Substitutions in an antibody Fv modelled against a lipoate–protein ligase

The target was lipoate–protein ligase from a Thorarchaeota archaeon: MRSSRQPEALQRISTLQTNGTSQGDTMKKADYKVSGGKMIRVKLDVRKRRIETIRILGDFFLHPEETINEIERALLKAPIDRDSLVVRIEAAIRKNNAVLIGAQPDDIAIAILMADGSV

The starting antibody Fv, numbered sequentially along each chain, was: VH: EVQLQQSGTVLARPGTSVKMSCKASGYTYYFQIFHWVKQRPGQGLEWIGSIKLSNGNTNYKQKFKGKAKLTAVTSASTAYMEVNSLTNEDSAVYYCTRGWSSGVFDYWGQGTLVTVSA VL: DIQMTQTTSSLSASLGDRVTIGCRASQDIKKWLNWYQQKPDGAVRLLIYYASYPQSGVPSRFSGSGSGTHFSLTISNLEQEDIGTYFCHQGRSLPYTFGSGTKLEIK

Folding the sequences together gives this model.
């Protein structure tokens, strides 16, 4: 369930986040395979066209691993808009001096838009 | 803490070249892109071009193609700019700055003053 | 190329004042507008990115707004350290371009 993971390993295992309750049935989800890259999985709750909760998972590399928490935090209350998502994700990566391999900030934004049904 | 340290003041003759450096310290970044910005005395800021440190890919403002050459030594976290065929119009402070893929310049070097004496 | 226009080249204000610096883009840049401060000694720093997001460590008296082609930077409760030149900058498309700058002096 924790977002922090070892370098070079998957950042998160999505099975820990599987929701088997009626709450899980209302969560928006998407799996996005980056062309030439890794899988991104998003679990998303949106309220009034803004992100209420988000979990980002996948087999991409992110170091420091705890940066995923900062990315998720930076996305809270973000409008569902590709440019706004990209800038918030990139700011979090830059603030933490993180390395992201197998995905780009725009790929994560696309996965969020897919989960929301906007693309 | 991210710091960009630029090389020192240059006094140059017309028709020569100058090569200046910008060394990043702090953390190594996956998307590290360096930009160069020119400021003539009493004037504004003008973007010259960029280089991605990891692979050497460059972009130039058209007027600087062939005038400025951007290179990098990734293992040293250092970007270089060479300006050739110097004229008085090249007398300026040259800044390096770190760019995001979204075009935000978040940290700036202290600038390198180049004076071309005619 | 996208031209960035700052019609006010210099501005004189008193400590504690609220000032607004405008910036226009020659074509739609959405919110890809950044603000930089250049101190009198030449040091440059990022203040605001994506039209309205403050950079880490920037005092809350600095705020940005706008989208499309019209943008502004507001500095409330001016302090002596705010002396300098303020540049807008578009990050939407190459070549990146800056406004001509607005020099702020404190009376």
């Amino acid at each position: 369930m924790r977002s922090s993971r070892q370098p070079e390993a998957l950042q998160r295992i999505s099975t820990l986040q599987t929701n088997g309750t009626s709450q899980g049935d209302t969560m928006k989800k998407a799996d996005y395979k980056v062309s030439g890259g890794k899988m991104i999985r998003v679990k998303l709750d949106v309220r009034k066209r803004r992100i209420e909760t988000i979990r980002i998972l996948g087999d991409f590399f992110l170091h420091p691993e705890e940066t995923i928490n900062e990315i998720e935090r930076a996305l809270l209350k973000a409008p569902i808009d590709r440019d706004s998502l990209v800038v918030r994700i990139e700011a979090a990566i830059r603030k933490n001096n993180a390395v992201l391999i197998g995905a780009q900030p725009d790929d994560i934004a696309i996965a969020i838009l897919m989960a929301d049904g906007s693309v | 803490e991210v710091q960009l340290q630029q090389s020192g003041t240059v006094l140059a003759r017309p028709g020569t070249s100058v090569k200046m450096s910008c060394k990043a310290s702090g953390y190594t970044y996956y998307f590290q892109i360096f930009h160069w910005v020119k400021q003539r005395p009493g004037q504004g800021l003008e973007w010259i071009g960029s280089i991605k440190l990891s692979n050497g890919n460059t972009n130039y403002k058209q007027k600087f193609k062939g005038k400025a050459k951007l290179t990098a030594v990734t293992s040293a976290s250092t970007a270089y700019m060479e300006v050739n065929s110097l004229t008085n119009e090249d007398s300026a402070v040259y800044y390096c700055t770190r760019g995001w893929s979204s075009g935000v310049f978040d940290y700036w070097g202290q600038g390198t003053l180049v004076t071309v004496s005619a | 190329d996208i031209q960035m226009t700052q019609t006010t080249s210099s501005l004189s204000a008193s400590l504690g004042d609220r000032v607004t610096i405008g910036c226009r883009a020659s074509q739609d840049i959405k919110k890809w507008l950044n603000w930089y401060q250049q101190k009198p000694d030449g040091a440059v720093r990022l203040l605001i990115y994506y039209a309205s997001y403050p950079q880490s460590g920037v005092p809350s008296r600095f705020s940005g707004s706008g989208s499309g082609t019209h943008f502004s930077l507001t500095i409330s409760n001016l302090e002596q350290e705010d002396i300098g030149t303020y540049f807008c900058h578009q990050g939407r498309s190459l070549p990146y371009t800056f406004g001509s700058g607005t020099k702020l002096e404190i009376k």

All structures and binding effects described here were computed, not measured.

Substituting W to F at heavy-chain position 100 left predicted binding about as it was. This CDR-H3 tryptophan had rested against target E90, A91 and R94, and phenylalanine exchanged A91 for I93 while keeping the others. A smaller aromatic ring apparently sufficed. The starting design remained the baseline.

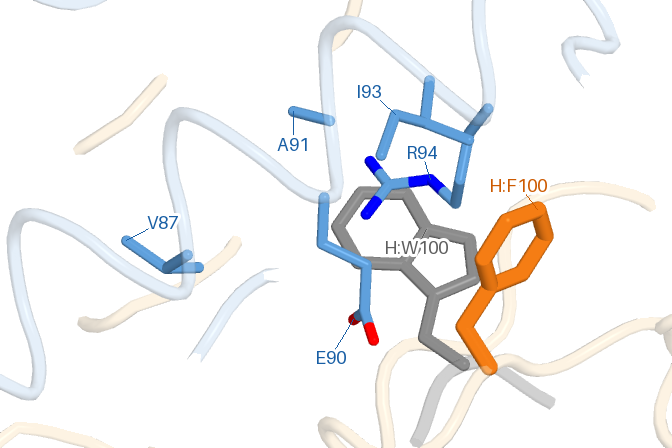
Heavy-chain W to F at position 100 near target E90, A91, I93 and R94, with the old side chain gray, the new orange and the target blue. Dashes in these pictures mark polar contacts in a single prediction; the text counts only contacts that most of the models share.

After W to F at heavy-chain position 100 and S to R at 101, the binder likely bound far more loosely. Serine had hydrogen-bonded to target E90 through both backbone and side chain, but the variant could not be placed reliably. Since phenylalanine alone was tolerated, arginine or the pairing was probably responsible. Neither was kept.

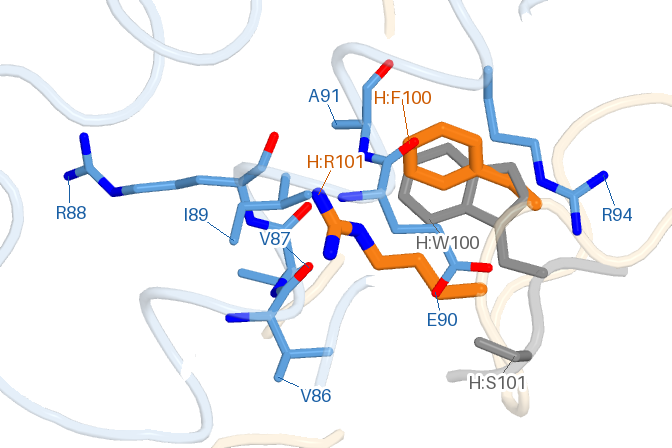
Heavy-chain W to F at 100 and S to R at 101, overlaid on the baseline pose near target E90 and R94.

Given S to H at heavy-chain position 101 and D to G at 106, the variant was expected to fall far short of the baseline. Both lay in CDR-H3, where serine bonded to target E90 and aspartate grazed R94. No dependable pose emerged. Glycine may have loosened the loop, but the effects could not be separated, and both were dropped.

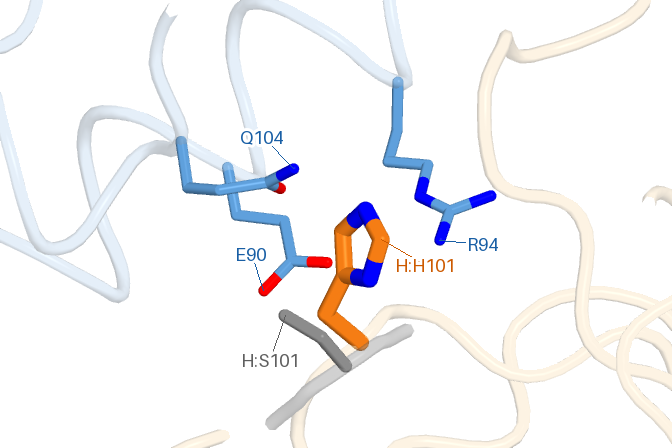
Heavy-chain S to H at 101, overlaid on the baseline pose near target E90, R94 and Q104.

Following S to N at heavy-chain position 101, predicted affinity increased. Asparagine kept only the backbone hydrogen bond to target E90. In CDR-H1, heavy-chain Y27 gained a hydrogen bond to the target N97 backbone and Y29 settled against target R94 and A98, while heavy-chain Y30 left target I101. The benefit may therefore have been indirect. This variant became the baseline.

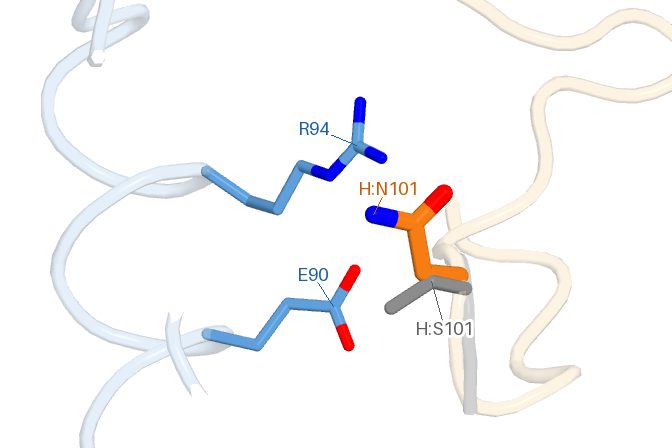
Heavy-chain S to N at 101, with target E90 and R94.

The variant with S to R at heavy-chain position 102 probably bound much less strongly. Serine's backbone and side-chain hydrogen bonds to target E90 gave way to a salt bridge with target D83. The binder shifted, losing CDR-H1 contacts with target N97, A98 and V99. The new charge pair evidently could not replace a short polar anchor, and it was discarded.

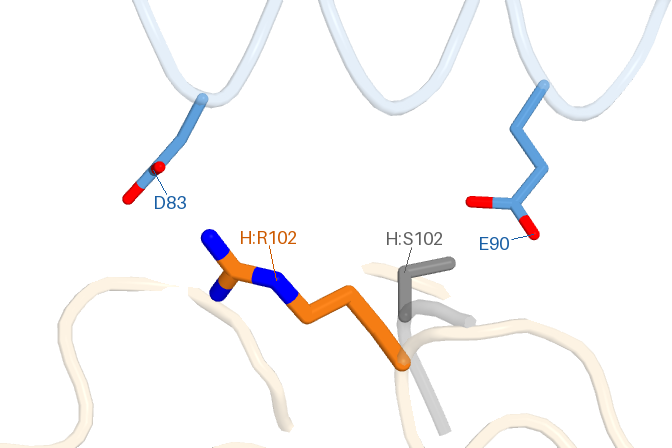
Heavy-chain S to R at 102, with target D83 and E90.

The N to Y substitution at heavy-chain position 101 did not appreciably alter predicted affinity. Heavy-chain Y27 lost its hydrogen bond to target N97, but the bond from position 101 to target E90 survived, as suits a contact made by the backbone. Asparagine stayed.

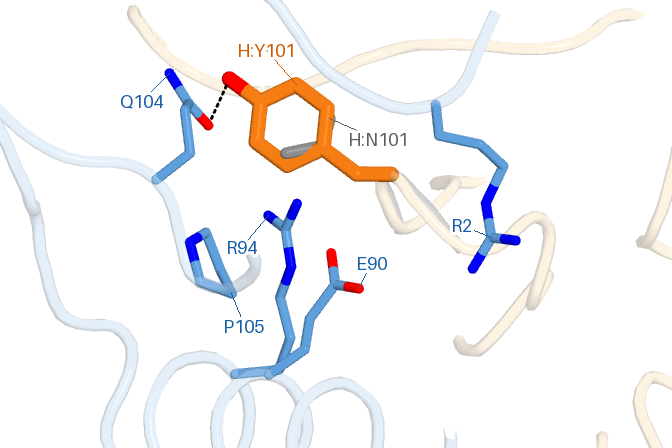
Heavy-chain N to Y at 101, with the old binder overlaid on the new pose near target E90, R94 and Q104.

Substituting Y to I at heavy-chain position 29 and G to D at 99 greatly weakened predicted binding. Tyrosine had covered target R94, A98 and V99, and the glycine backbone had hydrogen-bonded to R94. The variant's placement was uncertain. Losing the ring or crowding CDR-H3 could each have mattered, and neither substitution was kept.

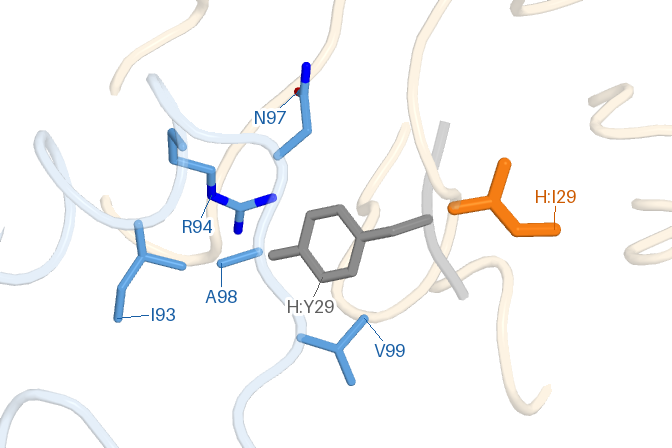
Heavy-chain Y to I at 29, overlaid on the baseline pose near target R94, A98 and V99.

After F to N at heavy-chain position 31 and W to G at 100, binding was likely far looser. Phenylalanine had lain against target V99 and I101, and tryptophan against E90, A91 and R94. No reliable pose remained, plausibly because so much nonpolar surface was removed. The baseline stood.

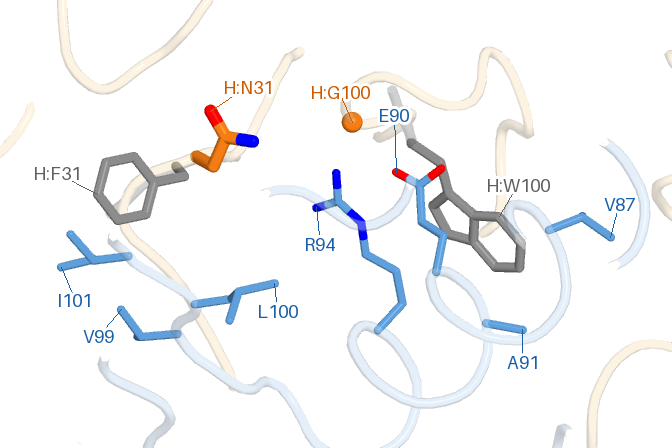
Heavy-chain F to N at 31 and W to G at 100, overlaid on the baseline pose near target E90, R94, V99 and I101.

Given F to I at heavy-chain position 31 and Y to N at light-chain position 50, the variant was expected to bind far less well. The CDR-L2 tyrosine had covered target D83, S84 and V87 and hydrogen-bonded to the S84 backbone, a combination asparagine would struggle to match. With the phenylalanine also gone and the pose unresolved, the cause was uncertain. Both were dropped.

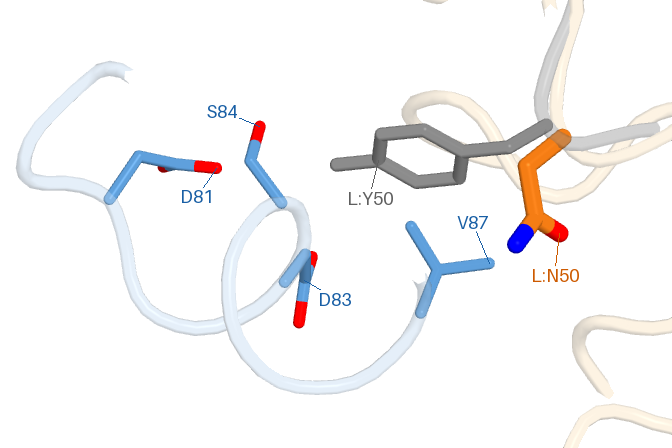
Light-chain Y to N at 50, overlaid on the baseline pose near target D83, S84 and V87.

Following Y to Q at light-chain position 49, predicted affinity decreased sharply. This framework tyrosine had sat against target V87 and A91, and the variant found no convincing pose. A flexible amide presumably covered that nonpolar helix surface poorly. Tyrosine stayed.

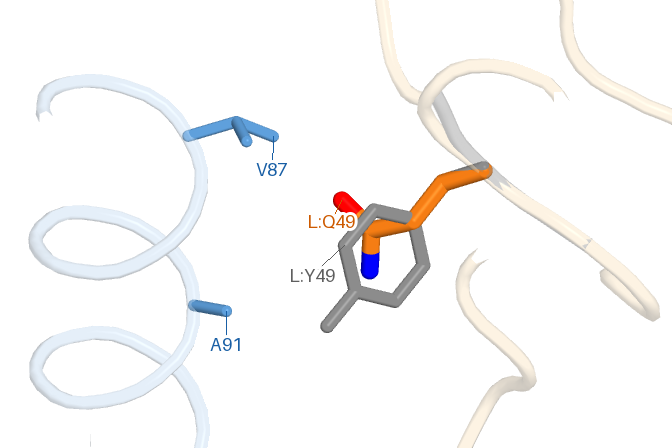
Light-chain Y to Q at 49, overlaid on the baseline pose near target V87 and A91.

The variant with F to Y at heavy-chain position 31 and R to N at 98 probably bound far less strongly. Arginine had sat near the like-charged target R94 but also hydrogen-bonded to N97. Any relief of repulsion may have been outweighed by losing that bond or by adding a hydroxyl near target V99 and I101. No trustworthy pose settled the matter, and the baseline stood.

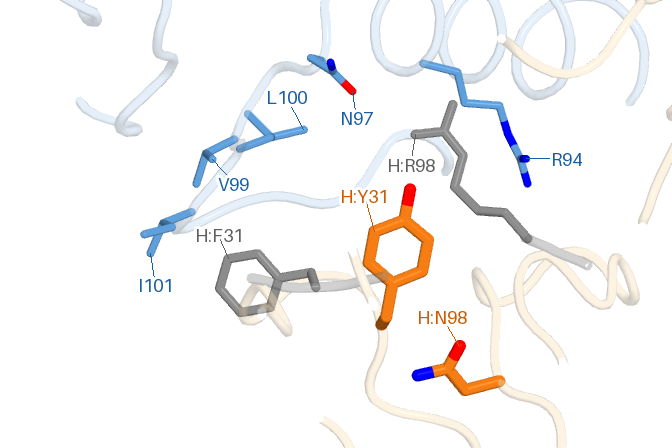
Heavy-chain F to Y at 31 and R to N at 98, with target R94, N97, V99 and I101.

Together, K to R at light-chain position 30 and Q to E at 55 increased predicted affinity. In CDR-L1, arginine preserved lysine's salt bridge with target D83. Position 55 had no stable contact before or after, and CDR-H1 lost some contact with target N97 and R94. These contacts did not explain the gain. The pair entered the baseline.

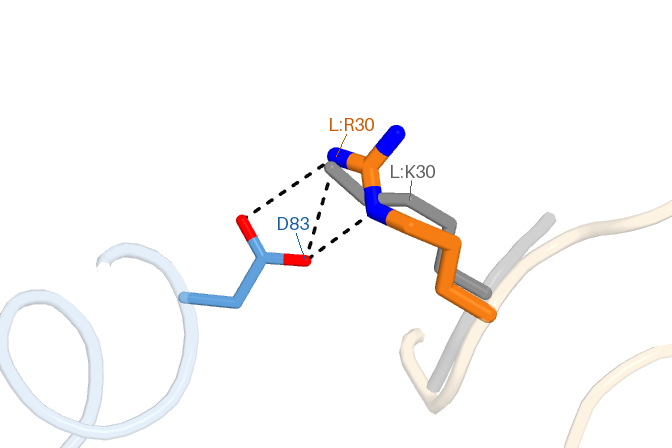
Light-chain K to R at 30, with target D83.

Substituting Q to N at heavy-chain position 32 and N to K at 57 strengthened predicted binding. Glutamine had only brushed target R94, and neither new residue held a target contact. However, the heavy-chain G26 backbone now hydrogen-bonded to target N97, and heavy-chain Y30 met target I93 and P105, suggesting a better-seated CDR-H1. Both were carried forward.

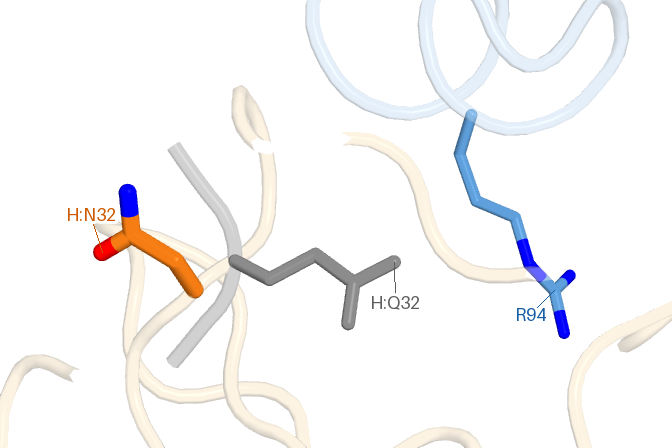
Heavy-chain Q to N at 32, with target R94.

After Y to W at light-chain position 50, the binder likely bound much more loosely. Tryptophan retained target V87 but lost the packing on D83 and S84 and the hydrogen bonds to S84. The pose moved, and CDR-H1 contacts with target N97 were lost. The site seemed to need tyrosine's shape and hydroxyl, so tyrosine stayed.

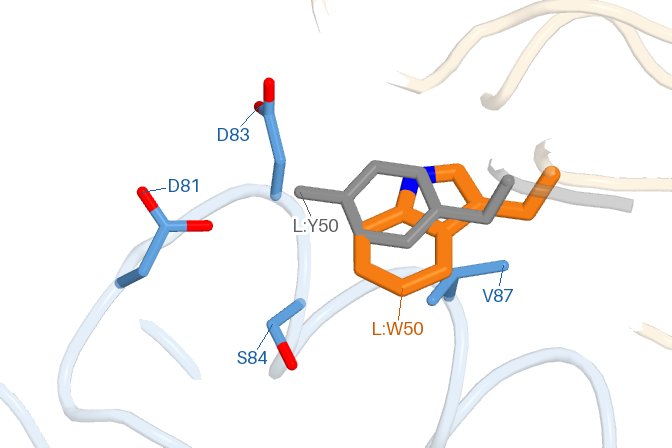
Light-chain Y to W at 50, with target D83, S84 and V87.

Given Y to F at heavy-chain position 30 and R to H at light-chain position 30, the variant was expected to fall short of the baseline. As the binder shifted, the heavy-chain ring moved from target I93 and P105 to V99 and I101. Histidine, shorter and mostly uncharged, only skimmed target D83 where arginine had formed a salt bridge. Either change could have contributed, and neither was kept.

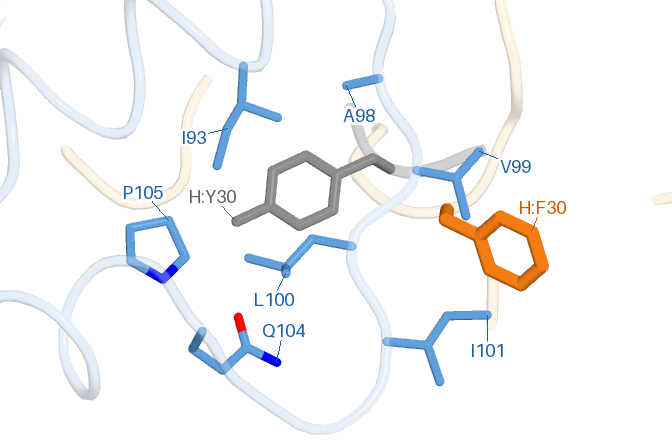
Heavy-chain Y to F at 30, with target I93, V99, I101 and P105.

Following Y to I at heavy-chain position 29 and Y to N at light-chain position 49, predicted affinity decreased greatly. Isoleucine lost tyrosine's contact with target V99. Asparagine lost A91 and scarcely reached V87 and R94 on the target, and the pose changed. This fitted the earlier result at light-chain position 49, though it did not isolate it. The baseline stood.

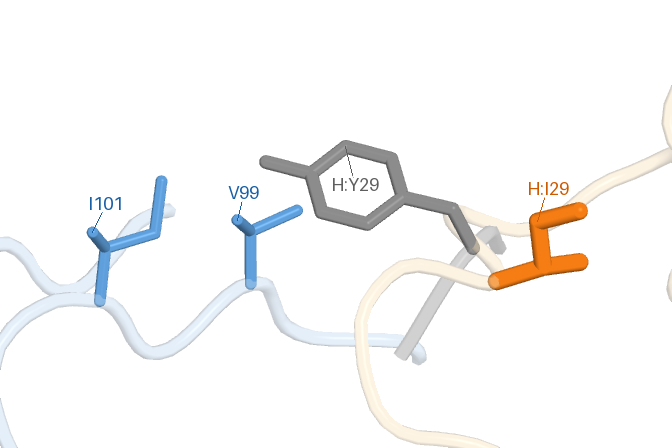
Heavy-chain Y to I at 29, with target V99 and I101.

The variant with N to R at heavy-chain position 101 probably bound about as strongly as the baseline. Arginine kept the backbone bond to target E90 and added packing and a hydrogen bond with target Q104, while heavy-chain G26 lost its bond to target N97. Arginine's earlier setback at this position thus seemed to depend on context. Asparagine stayed.

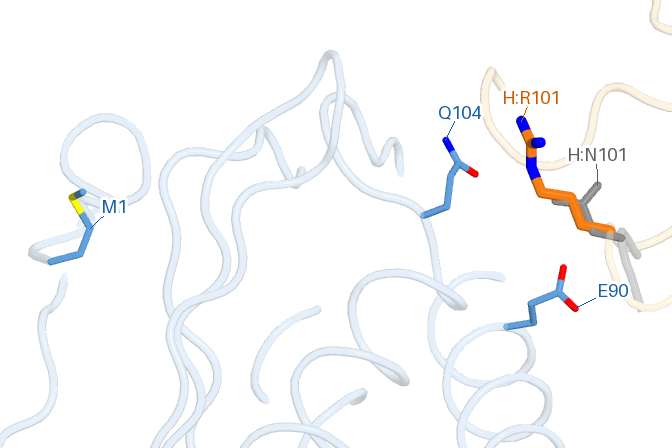
Heavy-chain N to R at 101, with target E90 and Q104.

The best design carried heavy-chain N32, K57 and N101 with light-chain R30 and E55, and was predicted to bind far better than the starting Fv: VH: EVQLQQSGTVLARPGTSVKMSCKASGYTYYFNIFHWVKQRPGQGLEWIGSIKLSNGKTNYKQKFKGKAKLTAVTSASTAYMEVNSLTNEDSAVYYCTRGWNSGVFDYWGQGTLVTVSA VL: DIQMTQTTSSLSASLGDRVTIGCRASQDIRKWLNWYQQKPDGAVRLLIYYASYPESGVPSRFSGSGSGTHFSLTISNLEQEDIGTYFCHQGRSLPYTFGSGTKLEIK

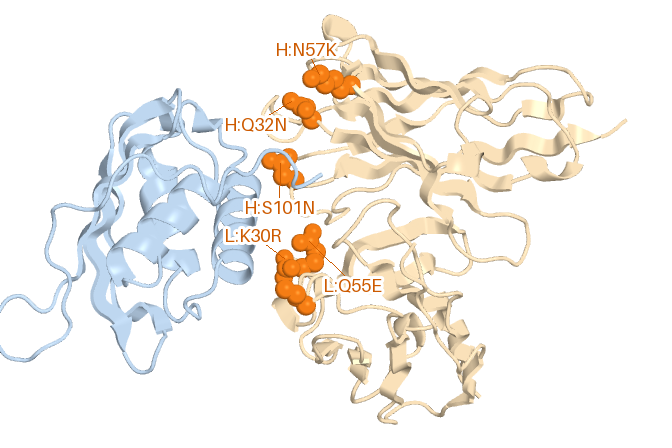
The whole final complex, with the target pale blue, the binder pale orange and the substituted side chains as orange spheres.

Overall, the predictions favored aromatic cover along the target helix from D83 to R94, supplied by light-chain W32, Y49, Y50 and Y53 and by tryptophan or phenylalanine at heavy-chain position 100. Target E90 was served by serine at heavy-chain position 102 and the backbone of position 101, where asparagine, tyrosine and arginine performed similarly. The best model paired target D83 with light-chain R30, and target R94 with the acidic heavy-chain D106 and light-chain E55, although these charges were never tested singly. The rings of heavy-chain Y29, Y30 and F31 covered the neighboring patch around target I93, V99 and P105.

The predictions disfavored glutamine at light-chain position 49, tryptophan at light-chain position 50 and arginine at heavy-chain position 102, as well as every pair that removed an interface ring. They favored preserving these anchors and making modest substitutions around them.